The site on this target, a ribosomal protein eL8/eL30/eS12/Gadd45 domain-containing protein from Gemmatimonadota, poses a problem of mixed chemistry. Nonpolar side chains lie among backbone groups and acidic residues, so a binder must cover the former while leaving the latter with hydrogen-bond partners or water. Our binder is a nanobody. Its structures are modeled, so every effect on binding is a prediction, not a measurement.

Target sequence: MIGMDAAQQRKLVGLIGLGVRGRGAIIGVQQVREAARRGKLHLAIAAPDASSNSLEKVLPLLHARGITVVAGPSAVELGSAAGREATAVIGIVDKGLAKGIRALSLGPMPDTRRDGEELG

Starting nanobody: EVQLVESGGGLVQPGGSLRLSCAASGYNVRLATSGWYRQAPGKGREFVAAIDTRGKINYADSVKGRFTISRDNSKNTVYLQMNSLRAEDTAVYYCAARLSSFGSGAYWGQGTQVTVSS

In silico complex, binder last:
């Protein structure tokens, strides 16, 4: 698990699974690019450990279209949440689901001025 | 495995400039909020600058106008350009990143020393 606490990961995985079963989520770089071009995406979830080549194919388009991109779990975990192999990106086409997932997102980097407590 | 490696520190005269680099591996910097923090001897670590995933930048008041944070996605690297350096900027500078929009943890580098002295 990359950078996500277990409770938040369980919530995100659950919402992605719901989206896949209800056809509110689409899977993979190609499908996400097509949905973005058609104006169908409300949110994208990208694996931070996905290859630079995969992310380069999708992120510039999403940013240019004003589509919010949130960092998800690893590519393996993201794929598993969707019932698939390792996956670089999942797109959310259902408005309500996108709102639910966005409610999990973090704010700005925390102030870590106290010595030693935040060093990894 | 996530790693952050700072470089570019050193000894510089007041009024001088340095550029710090933070090379990231194990994740893509496009998907992280990245920041610089510093710690002078006997003091707590203080915030210097941050850049979020969409490019929004924040600075501590003490460095505004003198320091510039930037990100080079093709090199997976975050920079801190430090101009008009003063003695009070002397510190160990740390790169930090928050990888998950949903998590609370941060990753830290080992730090690079910046010393501003005649």
């Amino acid at each position: 698990m990359i950078g996500m606490d277990a409770a938040q990961q369980r919530k995100l995985v659950g919402l992605i699974g719901l989206g896949v079963r209800g056809r509110g989520a689409i899977i993979g770089v190609q499908q996400v690019r097509e949905a973005a071009r058609r104006g169908k995406l409300h949110l994208a979830i990208a694996a931070p450990d996905a290859s630079s080549n995969s992310l380069e194919k999708v992120l510039p388009l999403l940013h240019a279209r004003g589509i919010t991109v949130v960092a998800g779990p690893s590519a393996v975990e993201l794929g598993s949440a969707a019932g698939r192999e390792a996956t670089a990106v999942i797109g959310i086409v259902d408005k309500g689901l996108a709102k639910g997932i966005r409610a999990l997102s973090l704010g700005p980097m925390p102030d870590t001025r106290r010595d030693g407590e935040e060093l990894g | 495995e996530v790693q952050l490696v700072e470089s570019g520190g050193g000894l510089v005269q007041p009024g001088g400039s340095l550029r710090l680099s933070c090379a990231a591996s194990g994740y893509n910097v496009r998907l992280a909020t990245s920041g610089w923090y510093r710690q002078a001897p006997g003091k707590g670590r203080e915030f210097v600058a941050a850049i979020d995933t969409r490019g929004k930048i924040n600075y501590a008041d003490s460095v505004k106008g003198r320091f510039t944070i930037s990100r080079d996605n093709s090199k997976n690297t975050v920079y801190l350009q430090m101009n008009s350096l003063r003695a009070e900027d002397t510190a160990v500078y740390y790169c930090a990143a928050r990888l998950s929009s949903f998590g609370s943890g941060a990753y830290w580098g080992q730090g690079t020393q910046v010393t501003v002295s005649s």

Numbering is sequential along each chain, not an antibody scheme. Each step makes substitutions in the binder and is compared with the parent, the best design so far.

## Step 1: positions 101 and 103

Note on S to G at position 101 and G to Q at position 103, both in CDR3: predicted binding goes up. Binder S101 loses its hydrogen bonds to target A71 and L106, but the pose shifts and binder S100 now pairs backbones with A71. The new glutamine only grazes the target. Glycine may let the loop settle differently, though neither substitution is isolated. Both carry forward.

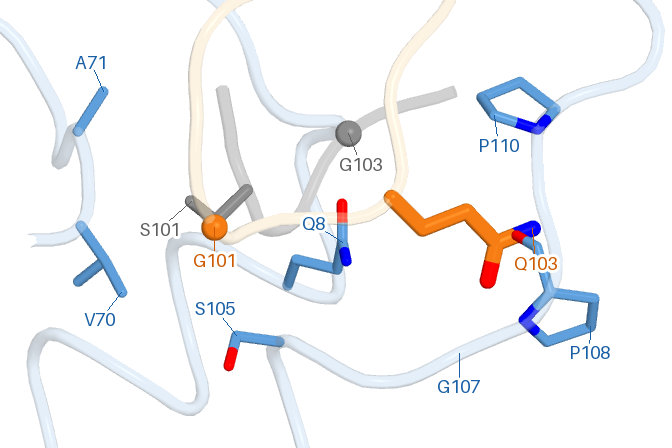
Substitutions at 101 and 103 near target V70, A71 and S105, with old side chains gray, new ones orange and target residues blue. These views use one predicted model apiece and draw its polar contacts as dashes; the text goes by what most predictions agree on, which may be fewer bonds.

## Step 2: position 30

Status of R to Y at position 30, in CDR1: predicted affinity is diminished. The arginine lies against target E56 and L59 and forms a salt bridge with E56. Tyrosine scarcely reaches either, so it apparently gives up the charge pair without adding packing. The parent stays.

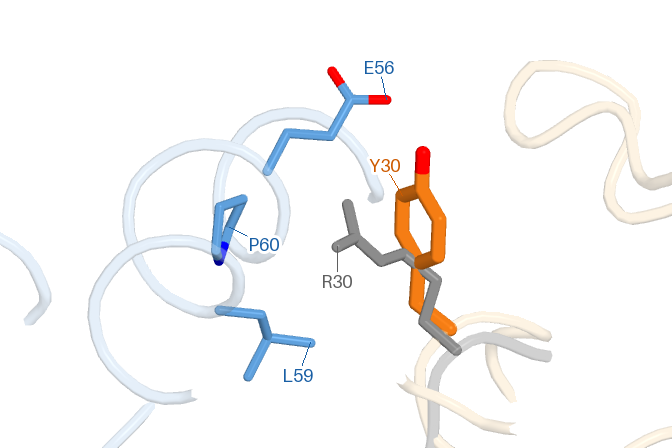
R to Y at 30, beside target E56 and L59.

## Step 3: position 99

With R to replace L at position 99, in CDR3, the modeled association seems to deteriorate sharply. The leucine sits among target I2, P48 and A71, whereas the variant finds no reliable pose. A charge is probably costly to bury in such nonpolar surroundings. We keep the parent.

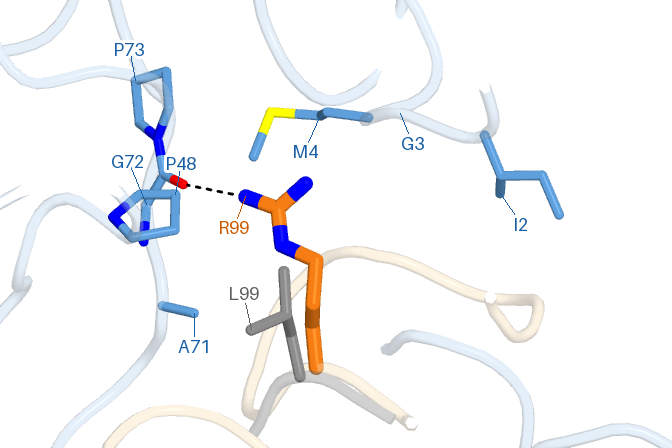
L to R at 99, near target I2, P48 and A71.

## Step 4: positions 52 and 100

The binder is changed by D to N at position 52 (CDR2) and S to V at position 100 (CDR3). What follows for predicted binding is enhancement. Valine keeps the backbone pairing with target A71 and trades a side-chain hydrogen bond for packing on V70. Valine generally suits an extended backbone. The asparagine merely brushes target D111, where removing a negative charge might also help. Both enter the parent.

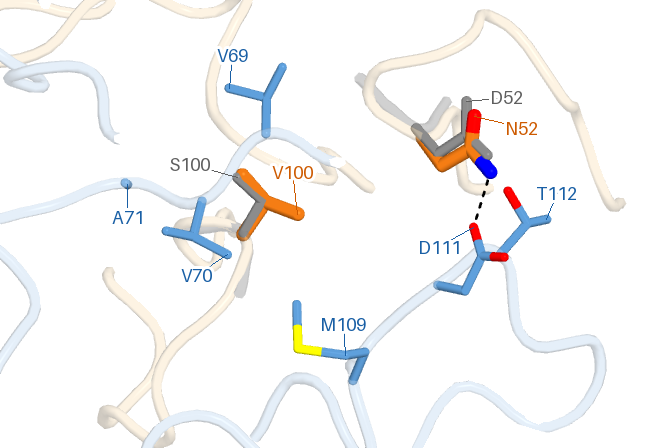
Substitutions at 52 and 100, with target V70, A71 and D111.

## Step 5: positions 58 and 101

Note on N to Y at position 58 (CDR2) and G to A at position 101: predicted binding goes down steeply. Both original residues make only glancing contacts, and the variant cannot be placed with confidence. Added bulk or lost glycine flexibility could be responsible, but the contacts do not say. Neither is kept.

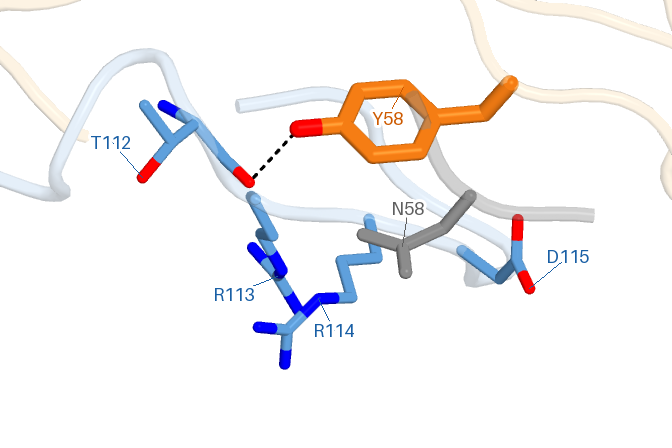
N to Y at 58, near target R114 and D115.

## Step 6: position 98

Status of R to G at position 98, in CDR3: predicted affinity is greatly diminished. The arginine rests on target P110 and L119 and hydrogen-bonds to the backbone of E118 and L119. Glycine does none of this, the pose shifts, and CDR1 loses contacts too. A long side chain here seems to steady the target's C-terminal tail. The parent stands.

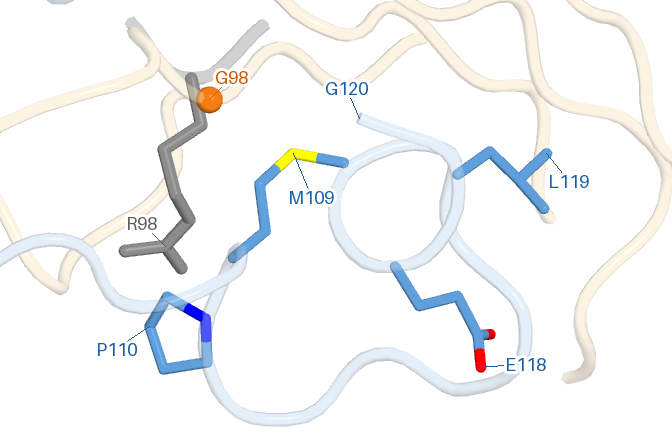
R to G at 98, with target P110, E118 and L119.

## Step 7: position 99

With L to I at position 99, the modeled association seems to deteriorate. Isoleucine keeps target I2 but loses P48 and A71. These isomers differ in where they branch, so shape appears to matter as well as hydrophobicity. Leucine stays.

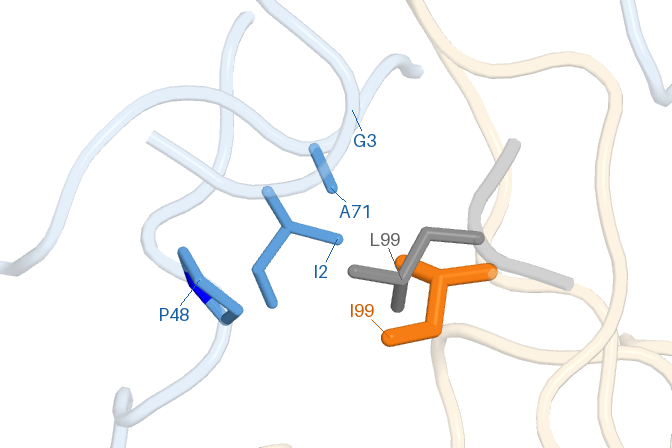
L to I at 99, among target I2, P48 and A71.

## Step 8: positions 31 and 56

The binder is changed by L to T at position 31 (CDR1) and K to H at position 56 (CDR2). What follows for predicted binding is severe impairment, with no dependable pose. The leucine covers target A46, P48, L55 and L59, while the lysine has no lasting contact. The smaller, more polar threonine is therefore the likelier cause. Both are dropped.

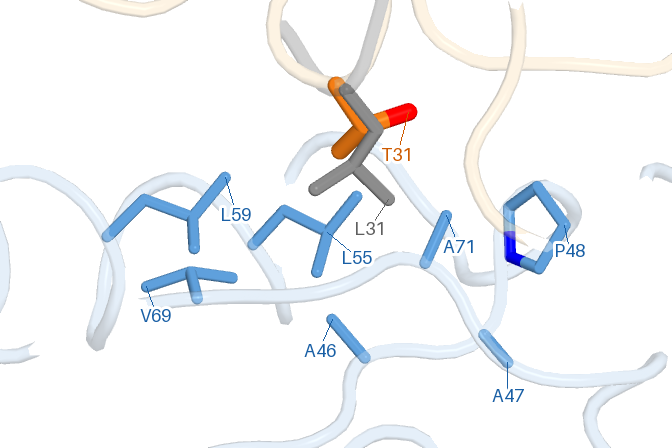
L to T at 31, overlaid on the parent's pose, near target A46, P48, L55 and L59.

## Step 9: positions 26 and 99

Note on G to A at position 26 (CDR1) and L to Q at position 99: predicted binding falls sharply, and no convincing pose emerges. The glycine only skims target I2 and D49. Glutamine would put a polar amide into leucine's nonpolar seat, consistent with steps 3 and 7, though the alanine may contribute. The parent remains.

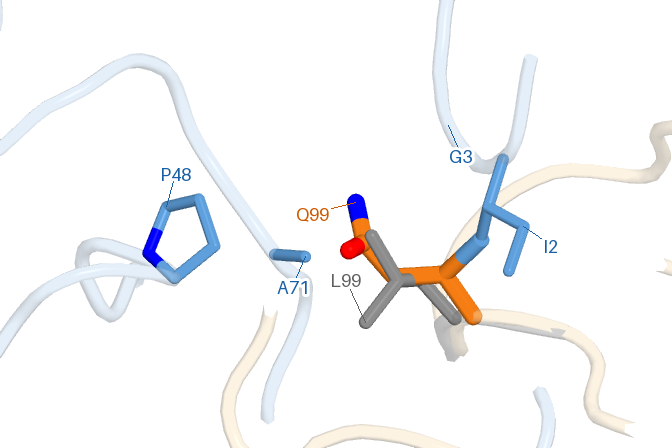
L to Q at 99, near target I2, P48 and A71.

## Step 10: positions 31 and 106

Status of L to A at position 31 and A to W at position 106 (CDR3): predicted affinity is much diminished, and the placement is uncertain. Alanine is presumably too short to cover the patch around target L55. Tryptophan may also crowd target L119, which binder A106 touches. Neither carries forward.

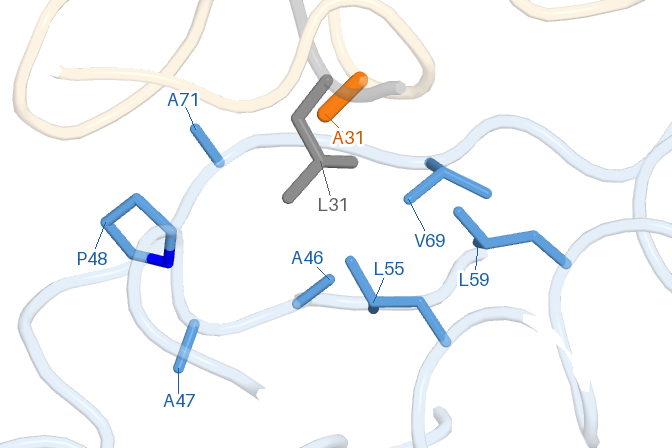
L to A at 31, facing target A46, P48, L55 and L59.

## Step 11: positions 35 and 104

With G to K at position 35 (CDR1) and S to I at position 104 (CDR3), the modeled association seems to hold. The lysine finds no steady partner. Isoleucine loses serine's hydrogen bond to target G3, while binder Y107 gains one to the backbone of target I2, perhaps compensating. The parent is retained.

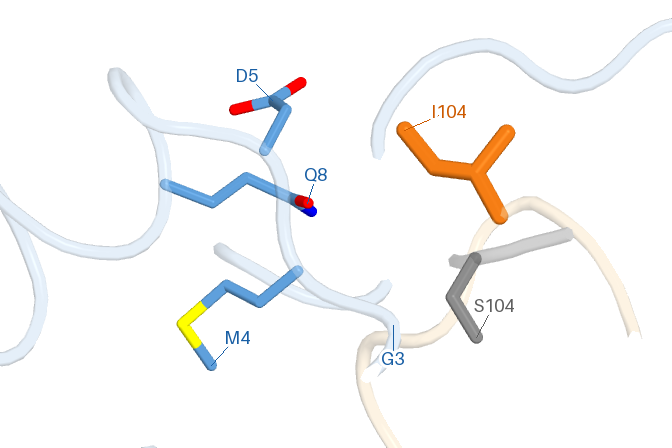
S to I at 104, near target G3, D5 and Q8.

## Step 12: position 30

The binder is changed by R to L at position 30. What follows for predicted binding is enhancement. The salt bridge disappears, but leucine packs along the target helix at S52, L55 and E56, and binder N73 gains a hydrogen bond to S52. Exposed salt bridges often contribute little, and close packing apparently outweighs this one, where tyrosine's loose contact did not. Leucine joins the parent.

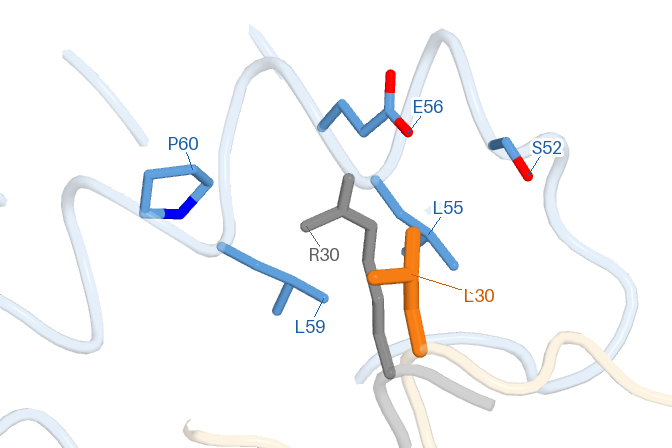
R to L at 30, against target S52, L55 and E56.

## Step 13: positions 97 and 98

Note on A to V at position 97 and R to K at position 98, both in CDR3: predicted binding goes down. Valine, like alanine, hardly meets target L119. Lysine packs on E118 and L119, but binder Y107 loses its hydrogen bond to target G3. These contacts do not clearly explain the decline. We keep the parent.

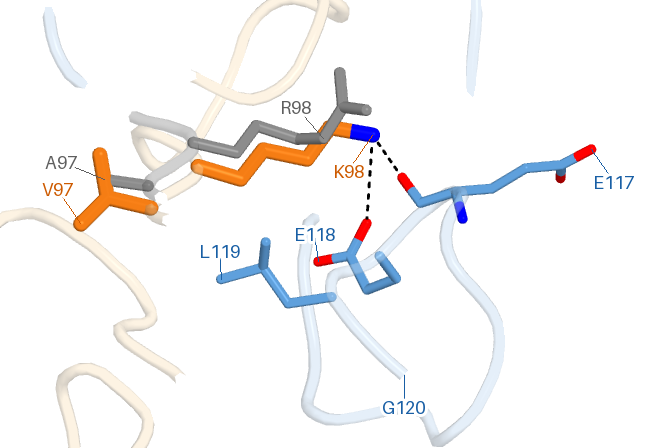
Substitutions at 97 and 98, beside target E118 and L119.

## Step 14: positions 28 and 31

Status of N to P at position 28 and L to G at position 31, both in CDR1: predicted affinity is severely diminished, with no trustworthy pose. The asparagine hydrogen-bonds to target P48, A50 and S52. Proline lacks both its side-chain amide and its backbone NH, while glycine strips away leucine's nonpolar cover. Either loss could suffice, and both substitutions are discarded.

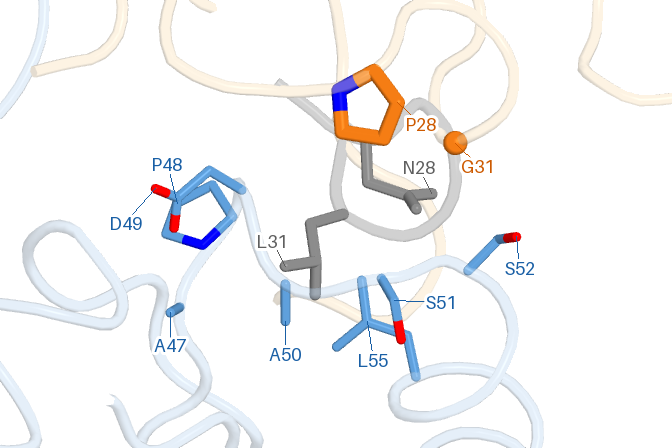
Substitutions at 28 and 31, near target P48, A50, S52 and L55.

## Step 15: positions 27 and 54

With Y to N at position 27 (CDR1) and R to N at position 54 (CDR2), the modeled association seems to deteriorate greatly. Position 54 still packs against target H63 and hydrogen-bonds to it. Position 27 loses its ring's packing on target P48, and the pose shifts. Aromatic rings fit well against proline, so that loss is the likelier cause. The parent stays.

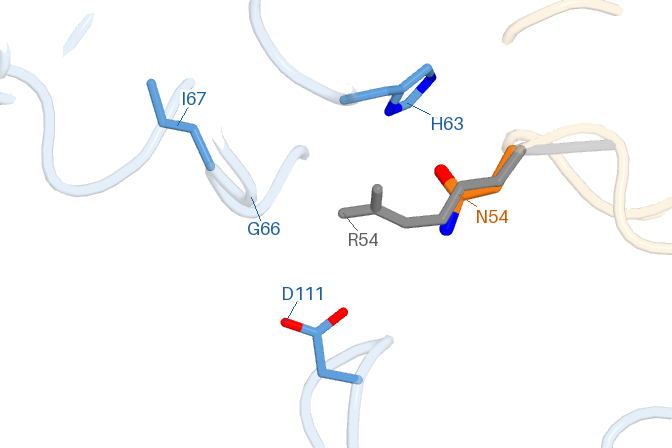
R to N at 54, beside target H63.

## Step 16: position 100

The binder is changed by V to L at position 100. What follows for predicted binding is impairment. The backbone pairing survives, but packing moves from target V70 and A71 to V69, and binder L99 loses target P48. The longer side chain seems to fit this strand less well. Valine remains.

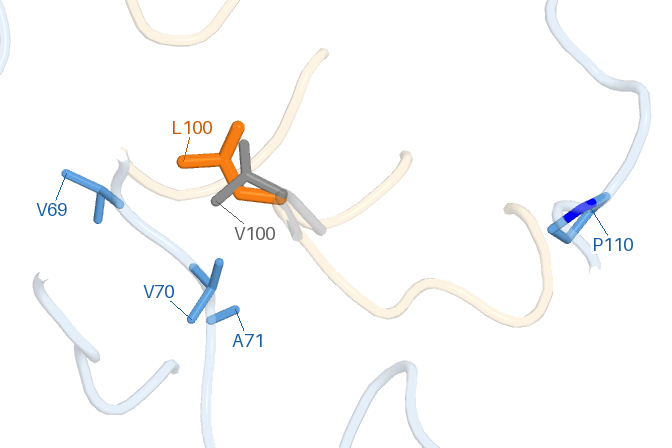
V to L at 100, along target V69, V70 and A71.

## Step 17: positions 34 and 54

Note on S to T at position 34 (CDR1) and R to Q at position 54: predicted binding stays put. Threonine, like serine, only brushes target L119. Glutamine still rests on target H63 without arginine's hydrogen bond, suggesting that bond is dispensable. The parent is unchanged.

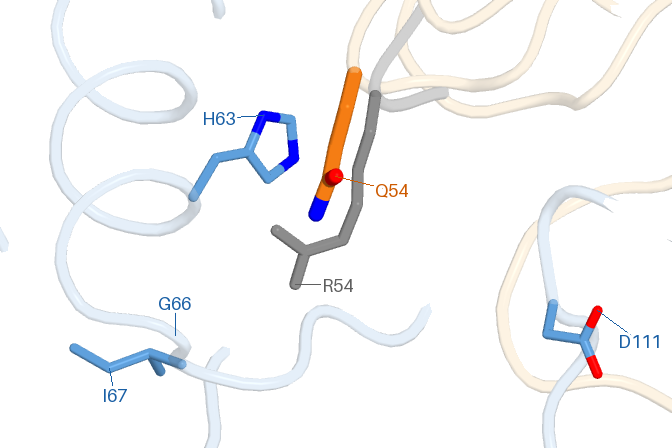
R to Q at 54, next to target H63.

## Step 18: positions 100 and 103

Status of V to S at position 100 and Q to G at position 103: predicted affinity is diminished. These reversions add hydrogen bonds to the target backbone at V69, A71 and G3, but lose packing on V70, A71 and G107. New hydrogen bonds must displace water, and here they apparently fail to repay the lost packing. Neither reversion is kept.

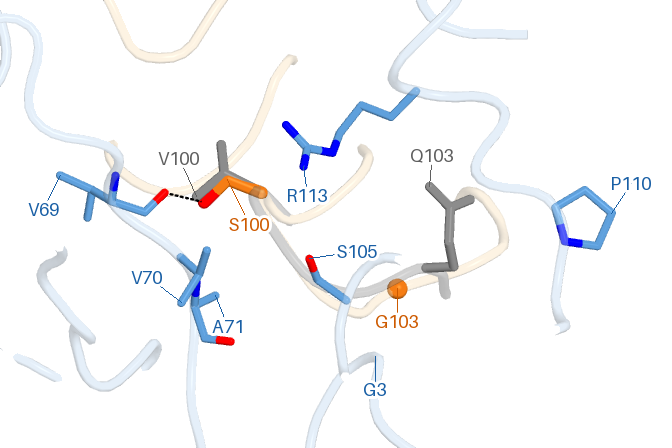
Substitutions at 100 and 103, with target G3, V69, V70 and A71.

## Step 19: positions 50 and 54

With A to S at position 50 (CDR2) and R to Y at position 54, the modeled association seems to hold. Position 50 remains marginal, and tyrosine lies against target H63, as every residue tried at 54 does. The parent stays.

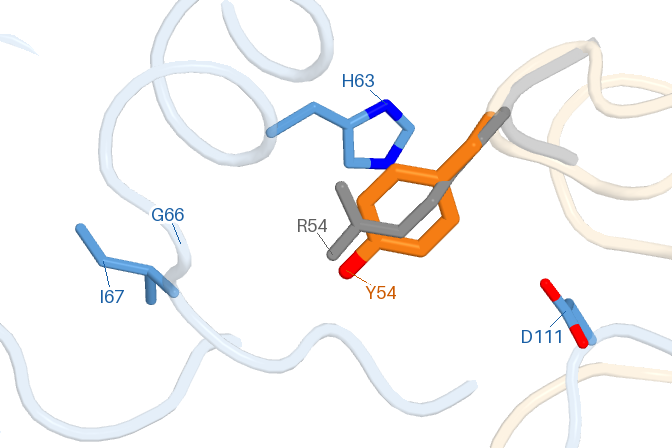
R to Y at 54, against target H63.

## The resulting design

The best design comes from step 12 and carries L30, N52, V100, G101 and Q103. Its predicted binding is far better than that of the start, with moderate confidence in the modeled interface.

Final nanobody: EVQLVESGGGLVQPGGSLRLSCAASGYNVLLATSGWYRQAPGKGREFVAAINTRGKINYADSVKGRFTISRDNSKNTVYLQMNSLRAEDTAVYYCAARLVGFQSGAYWGQGTQVTVSS

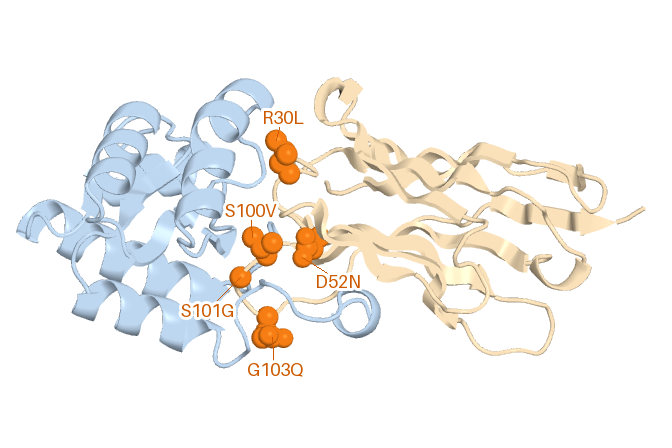
The final complex, with the target pale blue, the binder pale orange and side chains that differ from the start as orange spheres.

## What the target wants

The predictions favor closely fitted nonpolar side chains supported by backbone hydrogen bonds. In CDR1, they favor leucine at 30 against the target helix. Binder Y27 on target P48, the hydrogen-bonding N28 and L31 on the patch around target L55 also appear important, although each is tested only in paired substitutions.

In CDR3, they favor arginine at 98 beside the target's tail, leucine at 99, compact valine at 100 against target V70 and A71, and probably glycine at 101. Binder F102 packs among target M4, L12, V70 and L104 but is never varied. Positions 54 and 104 look more tolerant.

The predictions argue against polar or charged residues at 99, shortened side chains at 31 or 98, tyrosine at 30, and trading good packing for extra hydrogen bonds. Even isoleucine at 99 and leucine at 100 fare worse in the models, so a hydrophobic side chain also needs the shape its site allows.